Biochemist: The target is transcription elongation factor 1 homolog from Apocrita, possibly just one domain of it.

Its sequence is: MGRRKSKRKPPIKRKAIQPLDTQFNCPFCNHEKSCDVKMDKSRNTAKITCRVCLEDFQTTVNLLSEPLDVYNDWIDACENAN

The starting 69-residue minibinder is: PSKEEAIREAYAAALKEAQRATSGFIRQIRRMEAAGLGGAVEEYRKKMIRRLSRETKRLIREAKAAAMQ

In silico complex, binder last:
């Protein structure tokens, strides 16, 4: 008499399986989706890097930051540098 | 229906608009290069960066407002 009918718990399914797009177009080399954003909220840092021209930008983030915010900070820095 | 879900949907829409805008700018730069206007590309890129900065800021602000206001 099998108690514990089925211990086959389903795999852990985090409903956040639809991540926001973290790839952006590079404003320097104009390659589409060549820039990746990586956020480490446990260390309050984020970095965006272009895979083609290897330009990168690092900034600080908080719990409310999203990848688009990081991209916007980068674009602002580019604008201010000229 | 969580606030996080609403914010995420609004951000997804803002992201699509930002990507559409940047793709349009890239296409315009390619047209300028093909037309022999490469000398004007740098000025256009500066304008593109400024416009993109303003548009992404506006889209982010609107996404936050739409998620909850």
């Amino acid at each position: 008499m099998g108690r514990r009918k089925s211990k086959r718990k389903p795999p852990i399914k985090r409903k956040a399986i639809q991540p926001l797009d973290t790839q952006f177009n590079c404003p320097f080399c104009n390659h589409e989706k060549s820039c990746d954003v990586k956020m480490d909220k446990s260390r309050n840092t984020a970095k965006i890097t272009c895979r083609v021209c290897l330009e990168d930008f690092q900034t600080t983030v908080n719990l409310l930051s999203e990848p688009l915010d990081v991209y916007n900070d980068w674009i602002d820095a580019c604008e201010n540098a000229n | 229906p969580s606030k996080e879900e609403a914010i995420r949907e609004a951000y997804a829409a803002a992201l699509k608009e930002a990507q559409r805008a940047t793709s349009g700018f890239i296409r315009q730069i390619r047209r300028m290069e093909a037309a022999g206007l490469g000398g004007a590309v740098e000025e256009y890129r500066k304008k593109m960066i400024r416009r993109l900065s303003r548009e992404t800021k506006r889209l982010i602000r609107e996404a936050k407002a739409a998620a909850m206001q």

Where is the site?

Structural biologist: Two binder helices lie against a target helix, around Leu68 to Glu79, and neighbouring loops, notably Ile17 to Glu32. Every structure and binding effect here is computed rather than measured.

Biochemist: The first step is S53L. On binder helix 2, Ser53 hydrogen-bonds to target Asp76 and, through its backbone, Asn72. Would leucine hurt the predicted grip?

Structural biologist: Yes, it is expected to weaken binding. No reliable pose emerges, but leucine may suit this polar spot poorly.

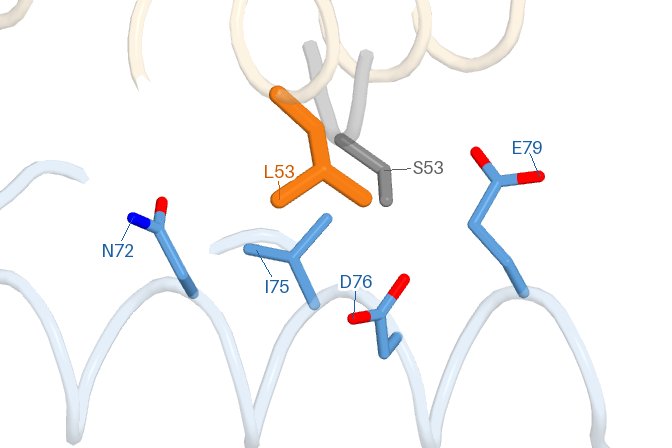
S53L near target Asn72, Asp76 and Glu79, with the old side chain gray, the new orange and target residues blue. The close-ups each come from a single predicted structure, whose polar contacts are dashed; the text goes by what most predictions agree on, which may be fewer bonds.

Biochemist: Which direction does predicted affinity move with S53R, replacing that same serine?

Structural biologist: It stays about level. Arginine forms salt bridges with target Asp76 and Glu79, perhaps offsetting packing lost by binder Lys46 and Ile49. Serine remains.

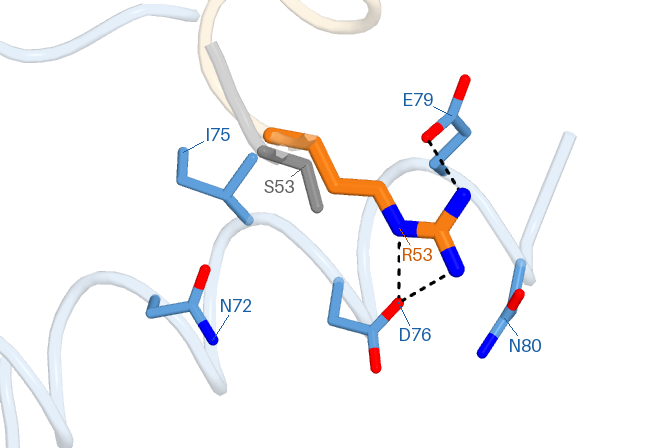
S53R near target Ile75, Asp76 and Glu79.

Biochemist: Ala18, on binder helix 1, grazes target Leu68. Say A18V goes in: gain, loss or no real change?

Structural biologist: A predicted gain, making this the running best. Valine rests against target Leu68 and Tyr71, probably filling hydrophobic space, although hydrogen bonds to target Asn72 disappear.

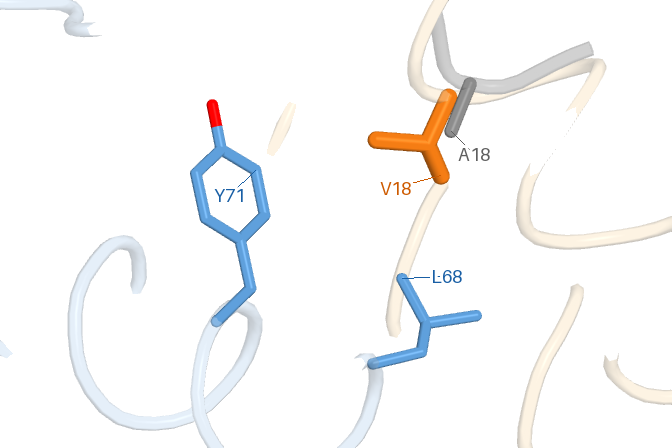
A18V beside target Leu68 and Tyr71.

Biochemist: Binder Arg8, on helix 1, brushes target Gln18. How does R8Y alter recognition?

Structural biologist: Modelled recognition is essentially unchanged. Tyrosine meets target Ile17, Gln18 and Leu20 and hydrogen-bonds to Gln18's backbone, without evident benefit. Arginine stays.

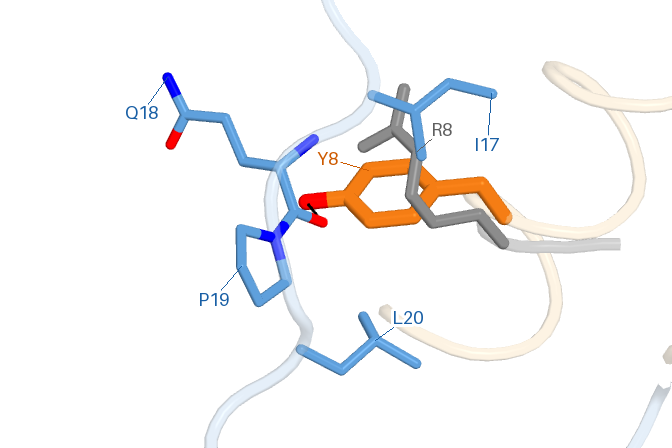
R8Y beside target Ile17, Gln18 and Leu20.

Biochemist: Binder Leu15, on helix 1, contacts target Asp21 and Phe24. Would L15T be a gain or a loss?

Structural biologist: A computed gain, and it carries forward. Threonine keeps only the Phe24 contact. A smaller residue may fit this loop better, though the contacts don't establish why.

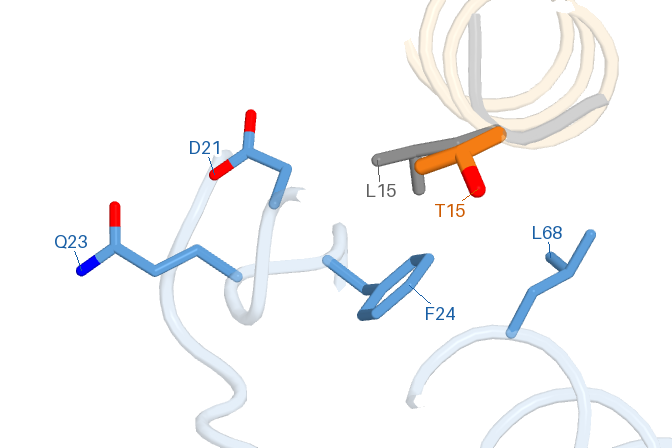
L15T near target Asp21 and Phe24.

Biochemist: Binder Glu9 and Ala13, on helix 1, lack steady target contacts. Would E9V with A13P hurt the predicted grip?

Structural biologist: No, the prediction improves, and both join the running best. Valine reaches target Ile17, proline makes no lasting contact, and binder Arg8 gains a salt bridge to target Glu66. The new contacts may help, but neither edit earns separate credit.

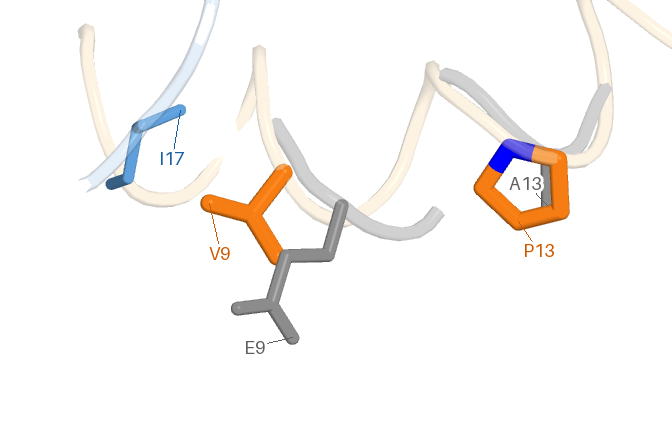
E9V and A13P with target Ile17.

Biochemist: Binder Lys3, on helix 1, touches target Leu64, while Lys57, on helix 2, salt-bridges target Asp76. Which way does predicted affinity move with K3L and K57H?

Structural biologist: Upward, so both are kept. Leucine retains the Leu64 contact, plausibly a better hydrophobic match. Histidine lies against target Asn72 and Asp76, hydrogen-bonding to the latter. Either edit could be responsible.

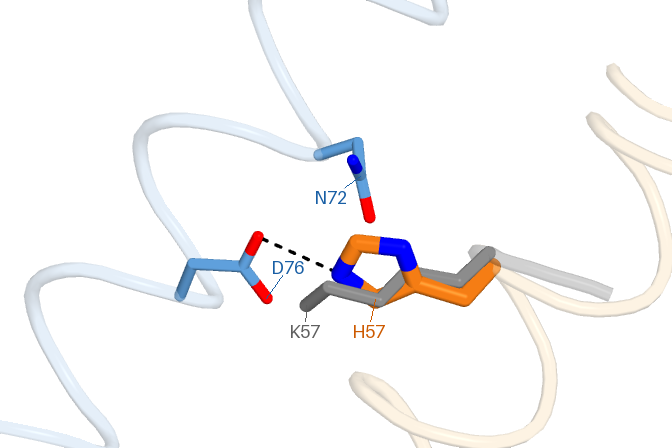
K57H beside target Asn72 and Asp76.

Biochemist: On binder helix 1, Ala12 skims target Leu20, and Thr22 hydrogen-bonds to target Asn25. Say A12M and T22W go in: gain, loss or no real change?

Structural biologist: A large predicted loss. Methionine finds no steady partner. Tryptophan contacts target Asn25, Pro27, Tyr71 and Ile75 but loses the hydrogen bond. Binder Arg8 and Gln19 also lose loop contacts, suggesting a disturbed fit from either or both edits.

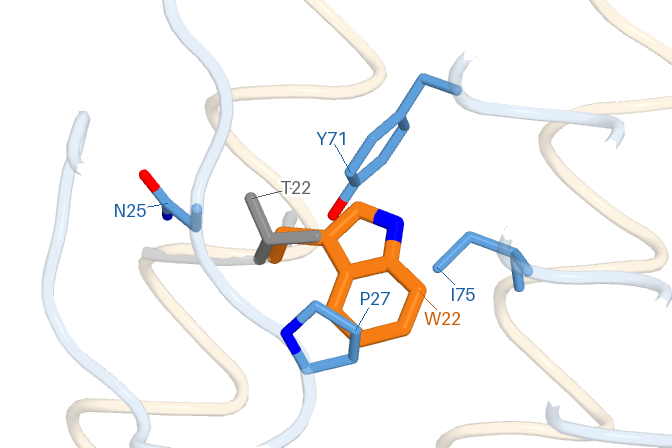
T22W among target Asn25, Pro27, Tyr71 and Ile75.

Biochemist: On binder helix 2, Ile49 contacts target Ile75, Cys78 and Glu79, and Ile60 contacts target Leu68 and Asn72. How do I49N and I60K together alter recognition?

Structural biologist: Predicted recognition worsens sharply. Asparagine keeps only Ile75, while lysine adds a salt bridge to target Asp69 and a hydrogen bond to Asn72. These apparently cannot offset lost hydrophobic packing and loop contacts, though the edits aren't separable.

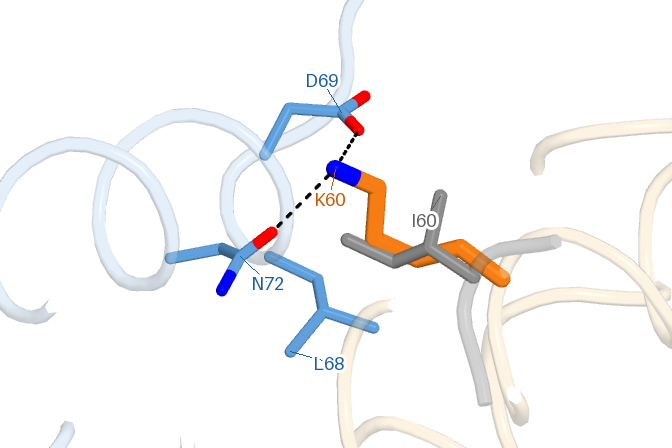
I60K near target Leu68, Asp69 and Asn72.

Biochemist: Binder Arg50, on helix 2, leans on target Glu79. Would R50K be a gain or a loss?

Structural biologist: Neither, by prediction. Lysine preserves the contact and charge, which probably explains it. Arginine stays.

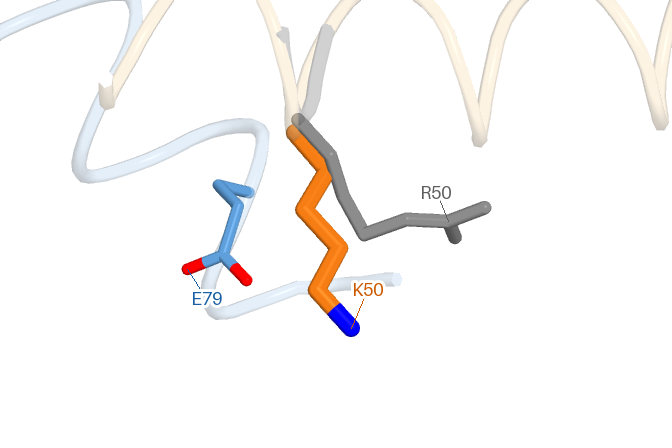
R50K beside target Glu79.

Biochemist: Binder Glu5, on helix 1, touches target Ile17, and Arg45, on helix 2, hydrogen-bonds to target Pro27's backbone. Would E5L with R45N hurt the predicted grip?

Structural biologist: Yes, computed binding weakens greatly, with no trustworthy pose. Asparagine may be too short to reach that backbone, but this pair alone cannot assign blame.

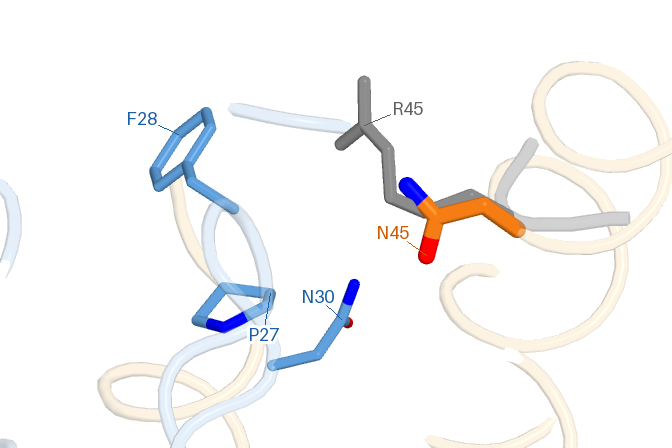
R45N laid onto the earlier design's pose, near target Pro27, Phe28 and Asn30.

Biochemist: Which direction does predicted affinity move with E5W alone, replacing that glutamate beside target Ile17?

Structural biologist: Nowhere much. Tryptophan touches the same residue, so its bulk seems to add little. Glutamate stays.

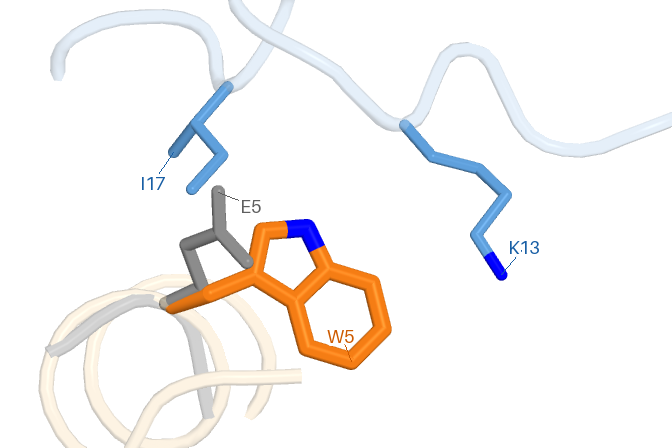
E5W near target Lys13 and Ile17.

Biochemist: Binder Glu4, early in helix 1, rests on target Leu63 and Leu64. Suppose E4D goes in: gain, loss or no real change?

Structural biologist: No real predicted change, and it isn't kept. Aspartate only grazes Leu64, suggesting that this packing matters little.

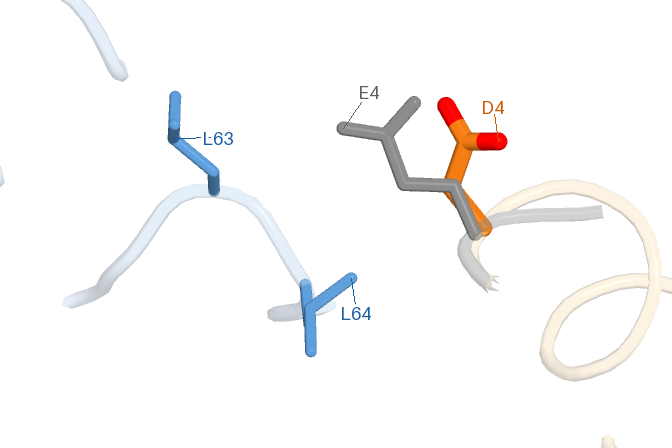
E4D near target Leu63 and Leu64.

Biochemist: Binder Lys46, on helix 2, just reaches target Asn82. How does K46H alter recognition?

Structural biologist: Modelled recognition worsens. Histidine has no steady contact. Losing so faint a touch hardly explains it, though positive charge might help near the acidic target helix.

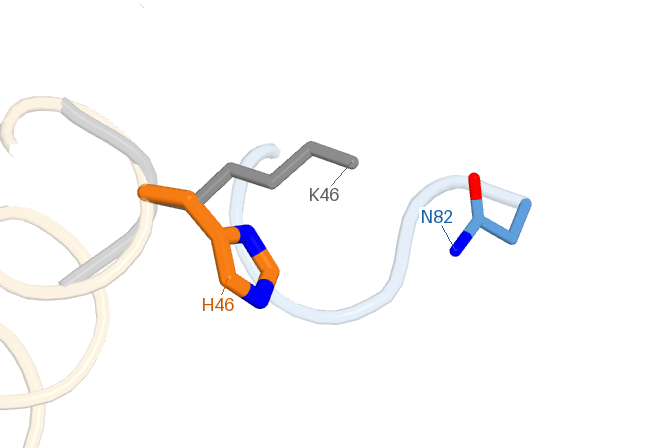
K46H near target Asn82.

Biochemist: Binder Arg27, on helix 1, has no consistent target partner. Is R27Y a gain or a loss?

Structural biologist: Neither is predicted, probably because tyrosine finds no partner either. The running best stands.

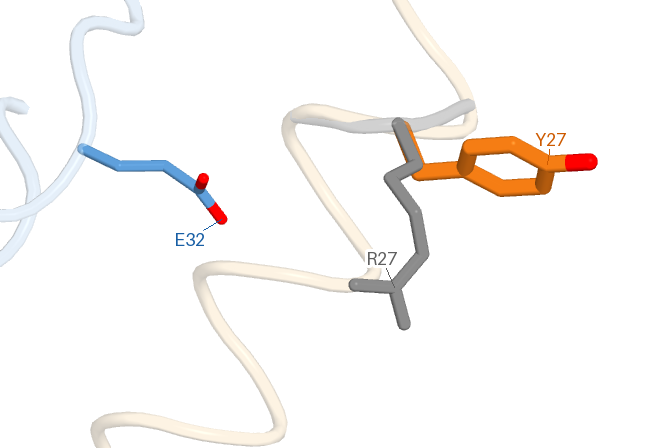
R27Y with target Glu32.

Biochemist: On binder helix 1, Thr15 touches target Phe24, and Ile26 touches target Asn25, Asn30 and Glu32. Would T15K with I26Y hurt the predicted grip?

Structural biologist: Yes, a severe weakening is expected. Lysine hydrogen-bonds to the target backbone at Leu20, Asp21 and Gln23, and tyrosine at Cys26, yet binder Arg8 and Gln19 lose loop contacts. One or both larger residues may displace the loop.

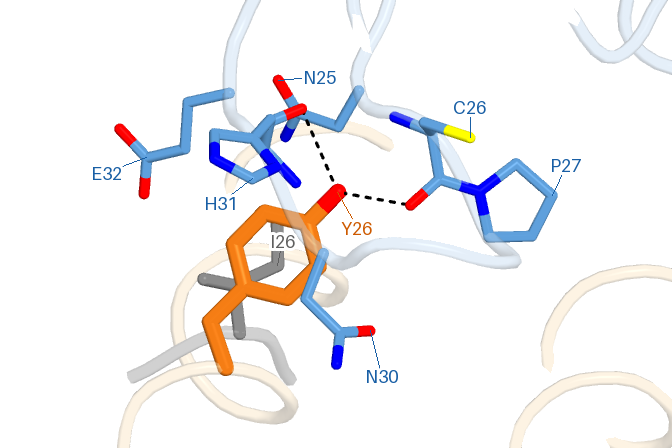
I26Y near target Cys26, Asn30, His31 and Glu32.

Biochemist: Back to binder Glu4, against target Leu63 and Leu64. Where does predicted affinity move with E4A?

Structural biologist: It stays about put. Alanine merely brushes Leu64, again suggesting a tolerant position. Glutamate remains.

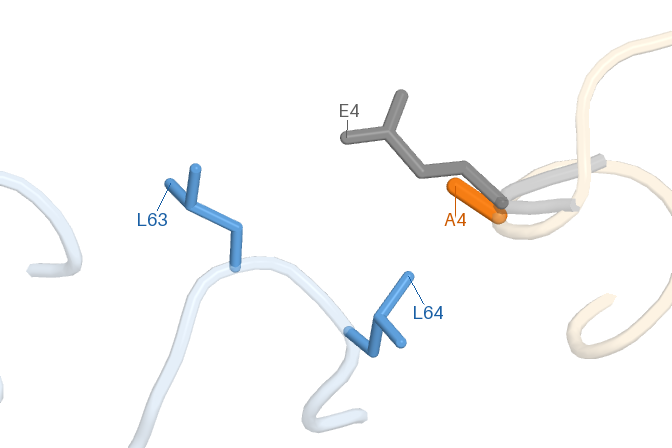
E4A near target Leu63 and Leu64.

Biochemist: Say R45L alone replaces the arginine bonded to target Pro27's backbone. Gain, loss or no real change?

Structural biologist: A large predicted loss, without a dependable pose. Leucine's side chain cannot donate that hydrogen bond. Together with the asparagine variant, this suggests a need for a long donor.

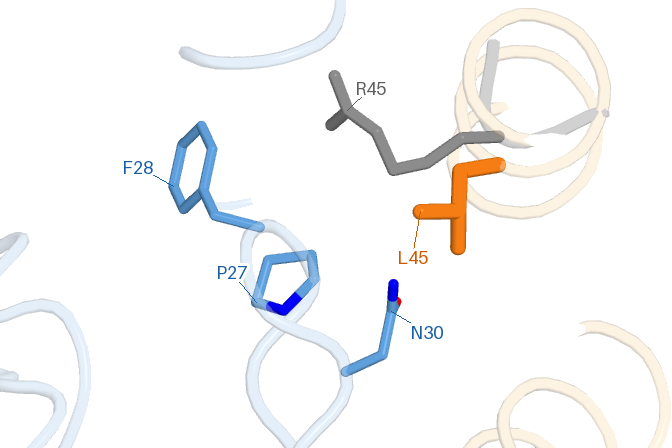
R45L laid onto the earlier design's pose, near target Pro27, Phe28 and Asn30.

Biochemist: Binder Arg30, on helix 1, makes no stable target contact. How does R30K alter recognition?

Structural biologist: Predicted recognition is about unchanged. Lysine only skims target Asn30, probably too lightly to matter, and isn't kept.

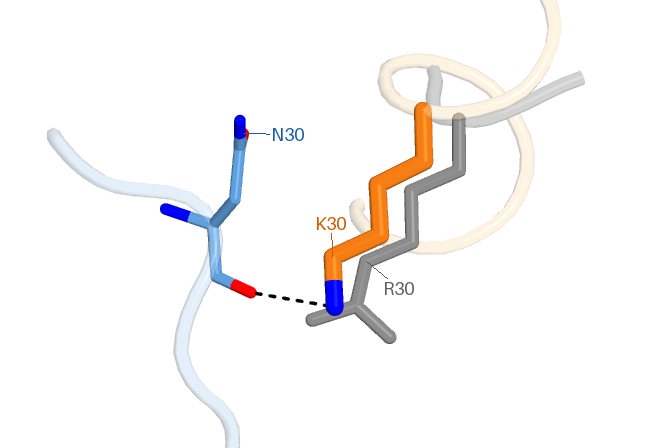
R30K near target Asn30.

Biochemist: Which design is best overall?

Structural biologist: The one carrying K3L, E9V, A13P, L15T, A18V and K57H. It is predicted to bind far better than the start, with a confidently modelled interface.

Its sequence is: PSLEEAIRVAYAPATKEVQRATSGFIRQIRRMEAAGLGGAVEEYRKKMIRRLSRETHRLIREAKAAAMQ

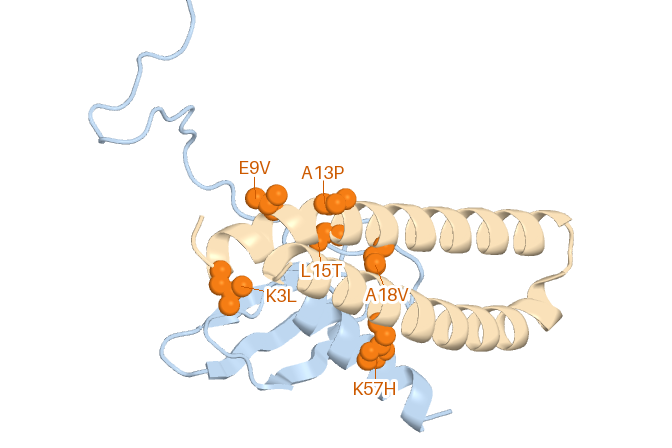
The final complex, with the target pale blue, the binder pale orange and side chains differing from the start as orange spheres.

Biochemist: What does this target want from a binder?

Structural biologist: The predictions favor hydrophobic binder residues at 18, 49, 52 and 60, covering target Leu68, Tyr71 and Ile75. Around them, binder Tyr11, Ser53 and His57 hydrogen-bond to the target helix's acidic residues, and Arg8 pairs with target Glu66. Along the target loop, they favor compact threonines at binder positions 15 and 22, Ile26 for packing, and especially Arg45 reaching the backbone of target Pro27. Binder Val9 with Pro13, and Leu3 with His57, are supported only as pairs, while positions 4, 27, 30 and 50 tolerate the edits tried.

They disfavor leucine at binder position 45 or 53, histidine at 46, and making 49 and 60 polar together. Paired edits that add bulk against the loop also fare badly, even when they create new contacts.